# Replacements in a nanobody directed at the immunity protein Tdi1

A loop glutamate, approached by every binding loop of the starting nanobody, was the most distinctive residue of the site on the target, a T6SS immunity protein Tdi1 C-terminal domain-containing protein. All structures and binding effects here were predicted, and experiments might show otherwise.

Target sequence: MQEPELDFQHVLEQWSPLISGPVKPIGMSAFGDIYFLRPDGTVHVLDVLEGAVRHVAESETAFGAYMNSQEWLDANLMPEVVWQLHRRGLVRSPGQVFGFAPHPAFVGKIAPETAMVLDAVVWHSICSQLVGPNANSQA

Starting nanobody, numbered sequentially rather than by an antibody scheme: QVQLVESGGGLVQAGDSLRLSCAASGRTFDVAAMGWFRQAPGKERERVASIKLDNGRTDYADSVKGRFTISRDNAKRTLYLQMNTLKPEDTAVYYCAARVRGQWSYWGQGTQVTVSS

That glutamate, target E50, formed a salt bridge with binder R99, lay against binder A32, and was hydrogen-bonded to binder K52 and G102. Each round modified the parent sequence, meaning the best design up to that point.

## Round 1: R57T

R57T was expected to weaken the complex greatly. In CDR2, R57 had donated a hydrogen bond to the backbone of target P133. Threonine was probably too short to do so, although the variant could not be placed reliably.

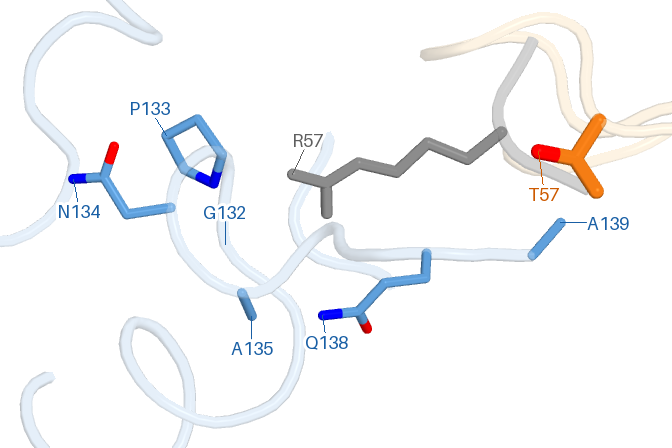
R57T near target P133 and Q138, with the old side chain gray, the new one orange and target residues blue. Here and below, any dashes link polar atoms that lie close in one sampled model; the text goes by what most predictions agree on, which may be fewer bonds.

## Round 2: R27H, R57S and R99D

The R27H, R57S, R99D variant lost much of its predicted affinity. Binder R27 and R99 had formed salt bridges with target E71 and E50, and R57 had bonded to target P133. No clear binding mode emerged. Aspartate might have repelled E50, but its effect was not isolated.

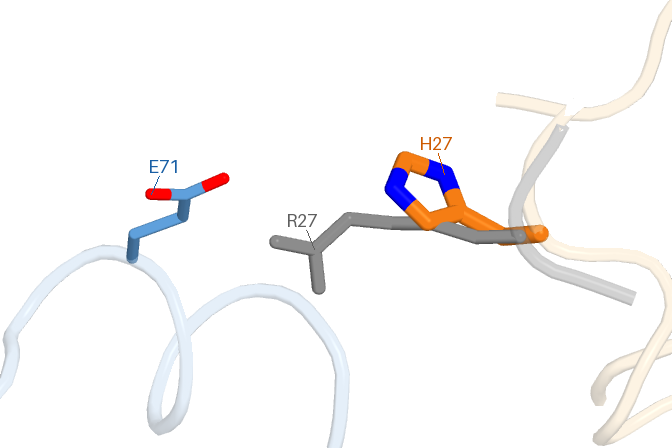
R27H beside target E71, overlaid on the parent pose.

## Round 3: R27N, S50R and R101S

Relative to the parent sequence, R27N, S50R and R101S sharply lowered computed affinity. They removed the arginines that paired with target E71 and bonded to the backbone of target A75, and enlarged a serine that had grazed target A139. Any relief of repulsion between binder R101 and target R54 apparently fell short, and the pose was uncertain.

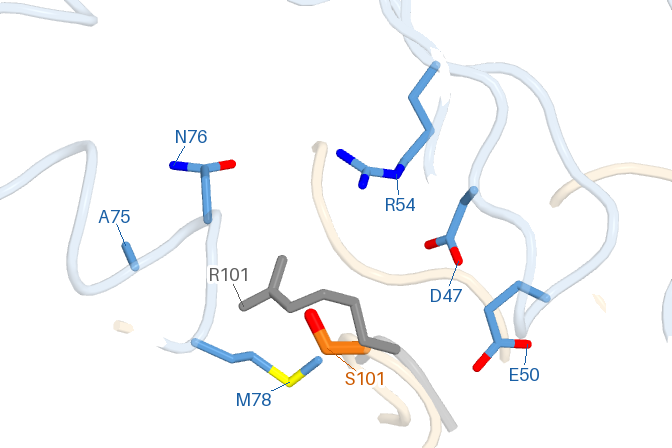
R101S near target R54, A75 and M78, overlaid on the parent pose.

## Round 4: D54M

When D54M was modeled, the complex was strongly destabilized. Binder D54 in CDR2 had rested against A52 on a target strand. The longer methionine may have lacked room, though no dependable structure confirmed this.

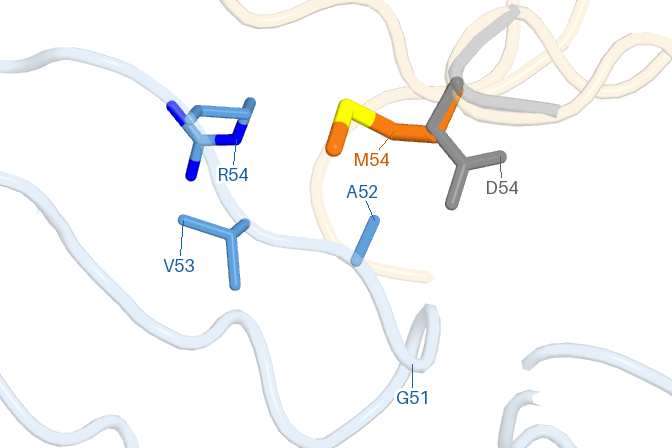
D54M beside target G51 and A52, overlaid on the parent pose.

## Round 5: T58S, R101I and G102I

With T58S, R101I and G102I, predicted affinity fell steeply. Binder T58 had made no lasting contact, whereas R101 had bonded to target A75, and the G102 backbone to target E50 and K109. Adjacent branched side chains may have distorted CDR3, but the geometry was unresolved.

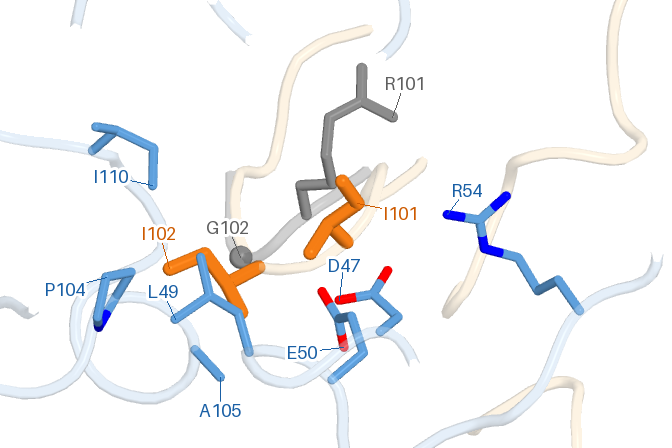
R101I and G102I near target L49, E50 and I110, overlaid on the parent pose.

## Round 6: F29M, R99Q and G102Y

F29M, R99Q and G102Y were expected to weaken binding severely. Binder F29 had only brushed target R54, while R99 and G102 had both held target E50. Neutral glutamine could not keep the salt bridge, one possible reason why no convincing complex formed.

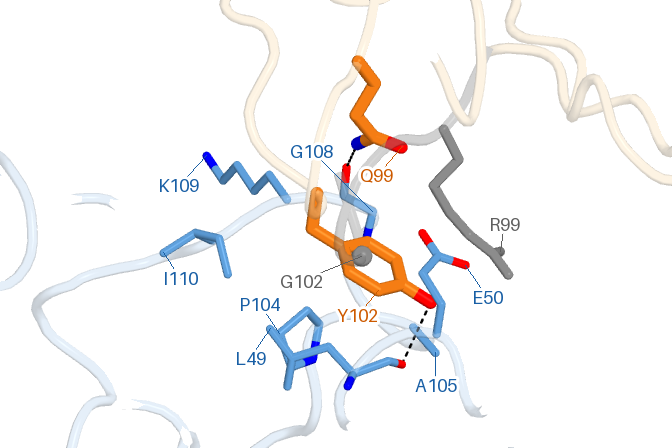
G102Y and R99Q near target E50, P104 and A105.

## Round 7: G102Y

G102Y alone was expected to leave the complex about as stable as before. The glycine's backbone hydrogen bonds gave way to tyrosine packing against target L49, E50, P104, A105 and I110. The nanobody shifted, gaining contacts such as a salt bridge from K52 to target E50 and losing those of R57 and D59 with target P133 and Q138. Gains and losses seemed to cancel, and the parent sequence stayed.

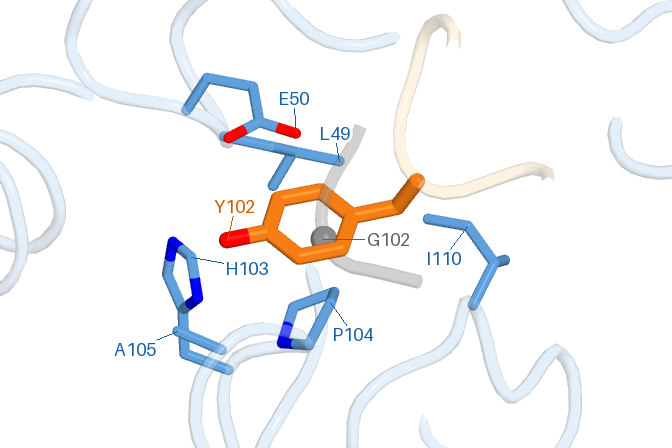
G102Y among target L49, E50, P104, A105 and I110.

## Round 8: R27E, D30Y and K52N

The R27E, D30Y, K52N variant suffered a large loss of predicted affinity. Binder R27 had paired with target E71, D30 had skimmed target R54, and K52 had bonded to the backbone of target E50. Charge reversal opposite E71 was a plausible contributor, but the variant had no trustworthy placement.

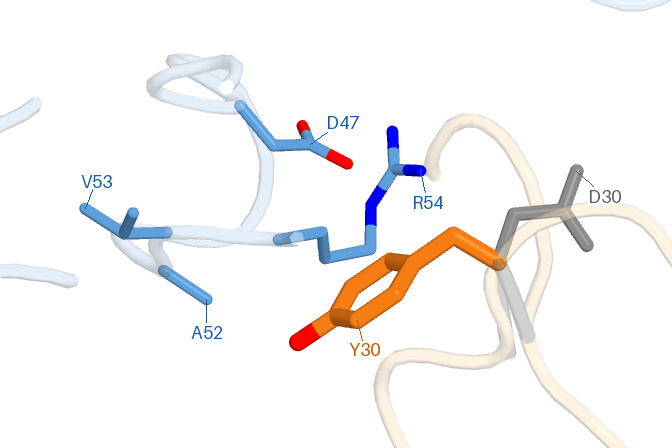
D30Y near target V53 and R54, overlaid on the parent pose.

## Round 9: D30S, K52R and R57K

Against the parent sequence, D30S, K52R and R57K lowered computed affinity. Binder S30 still skimmed target R54, and R52 bonded to the backbone of target G51 as well as E50. However, binder K57 lost the bond to target P133, and D59 no longer rested on target Q138. These losses may have outweighed the gain.

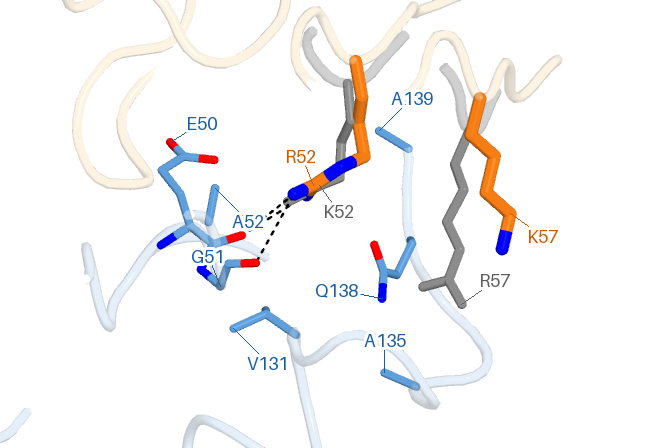
K52R and R57K near target E50, G51 and Q138.

## Round 10: D30Q

Modeling D30Q strongly destabilized the complex. Binder D30 in CDR1 had touched target R54 only lightly, and the variant's position was uncertain. Lost charge attraction may have mattered, but the contacts did not explain so large an effect.

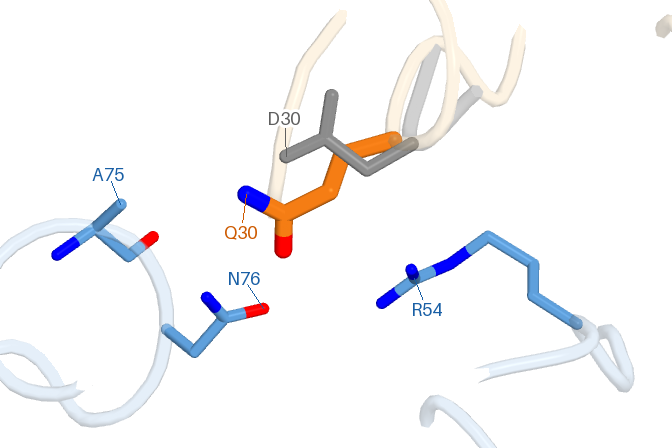
D30Q near target R54, A75 and N76, overlaid on the parent pose.

## Round 11: D54S

Where D54S was made, predicted affinity climbed. Serine touched target A52 more lightly than aspartate had. Binder K52 gained a hydrogen bond to the backbone of target V131, while Q103 stopped packing against target G108. Given the methionine result, a small neutral residue seemed to let CDR2 settle. This variant became the parent sequence.

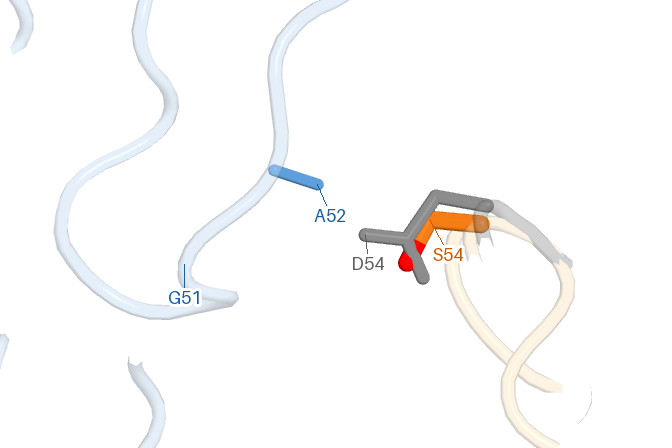
D54S beside target G51 and A52.

## Round 12: G102K

G102K was expected to weaken binding greatly. The glycine backbone had bonded to target E50 and K109, and the lysine variant found no reliable pose. Since tyrosine had been tolerated in the previous parent sequence, bulk alone was an unlikely explanation.

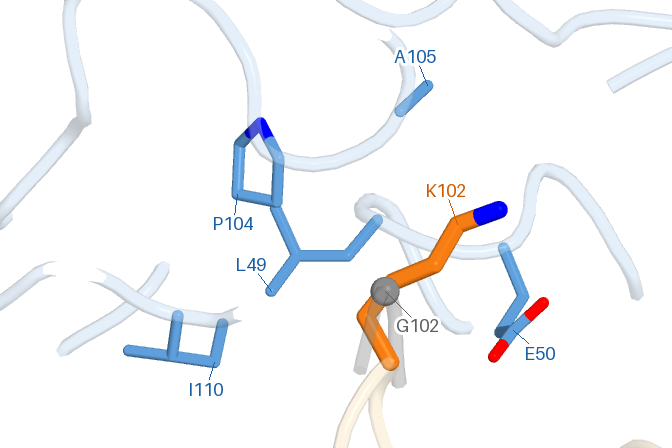
G102K near target L49, E50 and P104.

## Round 13: R99I

R99I was predicted to leave the complex far weaker. Binder R99 had packed against target E50, paired with its charge and bonded to the backbone of target A105. Isoleucine could supply neither polar interaction, which probably explained the poorly defined complex.

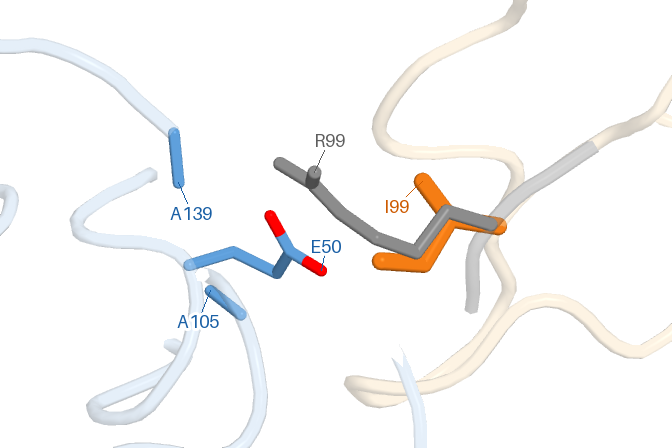
R99I near target E50 and A105, overlaid on the parent pose.

## Round 14: K52R, S54N and G102K

The K52R, S54N, G102K variant lost much of its computed affinity. Binder K52 had bonded to the backbones of target E50 and V131, S54 had grazed target A52, and G102 had held target E50 and K109. Without a credible new structure, the loss could not be assigned to any one replacement.

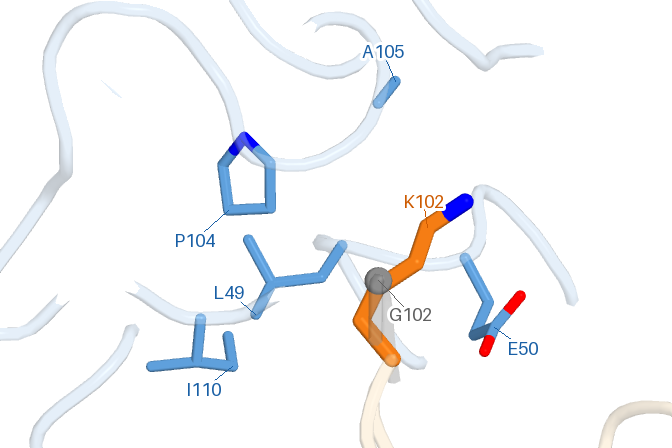
G102K near target E50, A105 and I110.

## Round 15: D30N, K52R and G102K

With the parent sequence as the baseline, D30N, K52R and G102K greatly raised predicted affinity. Binder K102 kept a backbone hydrogen bond to target E50, added a salt bridge to it, and lay against target L49, P104, A105 and V131. Lysine's hydrocarbon stem and charged tip appeared to suit this nonpolar patch beside an acid. Binder R52 retained the backbone bond to E50 but not to V131.

Binder D30 had formed a salt bridge with target R54 in the parent sequence, whereas N30 bonded to the backbone of target A75. Neighboring F29 gained packing against target W72 and a backbone bond to target R54. The bonds from binder R99 and W104 to target A105 and G108 disappeared, as did the close approach of binder R101 to the like charge of target R54.

K52R and G102K had also appeared in round 14, so the gain seemed to depend on having N30, S54 or both in the binder. All three replacements were carried forward.

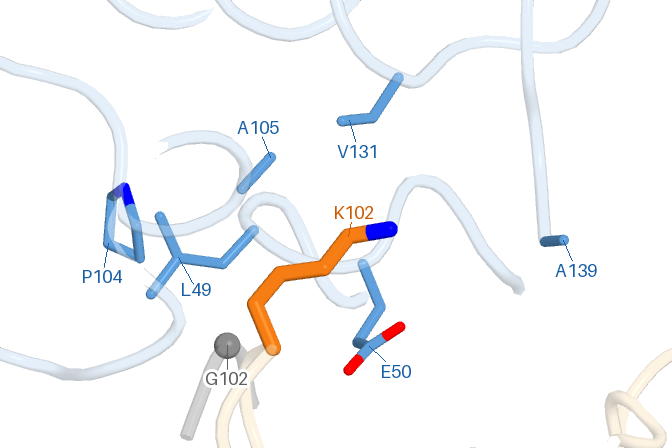
G102K among target L49, E50, P104, A105 and V131.

## Round 16: N30S, S54D and K102G

When N30S, S54D and K102G were modeled, the complex was severely destabilized. Glycine removed the lysine's packing and salt bridge with target E50, serine shortened the residue bonded to target A75, and aspartate returned beside target A52. Each may have contributed, but the pose was too uncertain to tell. The parent sequence was retained.

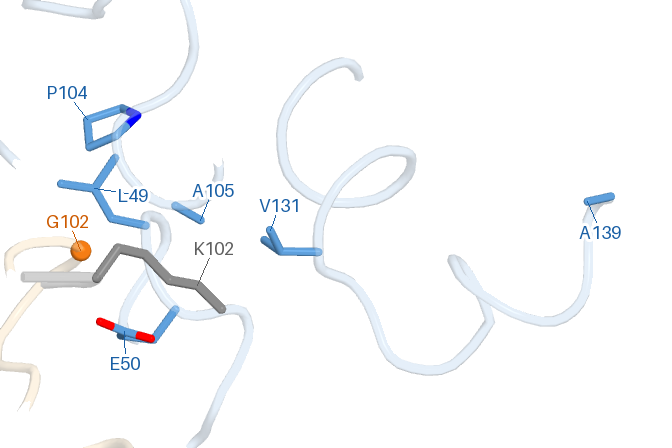
K102G near target L49, E50, P104 and V131.

## The final design and the target's preferences

The best design came from round 15. It carried D30N, K52R, D54S and G102K, and was predicted to bind far better than the starting nanobody, through a confidently modeled interface.

Final sequence: QVQLVESGGGLVQAGDSLRLSCAASGRTFNVAAMGWFRQAPGKERERVASIRLSNGRTDYADSVKGRFTISRDNAKRTLYLQMNTLKPEDTAVYYCAARVRKQWSYWGQGTQVTVSS

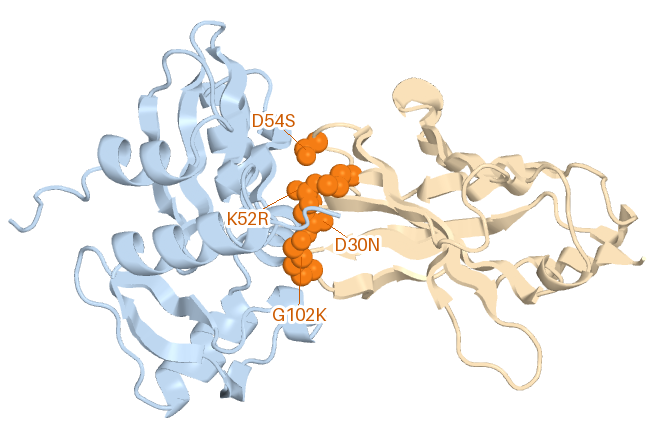
The final complex, with the target pale blue, the binder pale orange and side chains that differ from the start as orange spheres.

The predictions favored surrounding target E50 with long, positive side chains: binder R99 and K102 for salt bridges, and R52 for a hydrogen bond to its backbone. The nonpolar surface nearby accepted long side-chain stems, with binder R101 lying against target L49, M78 and I110. Lysine at binder position 102 was favored only together with N30, R52 and S54.

Around this center, the preferred binder kept R27 opposite target E71, aromatic F29 against target W72, A75 and N76, R57 bonded to target Q138, and Q103 bonded to the backbone of target I110. It had a small neutral serine at position 54 and a short hydrogen-bond donor at position 30.

As single replacements, the predictions disfavored isoleucine at binder position 99, threonine at 57, methionine at 54, glutamine at 30 and lysine at 102. Every combination that removed R27 or R101 also fared poorly, although neither was tested alone. Overall, they favored preserving the interface arginines and judging CDR3 replacements together with those in the other loops.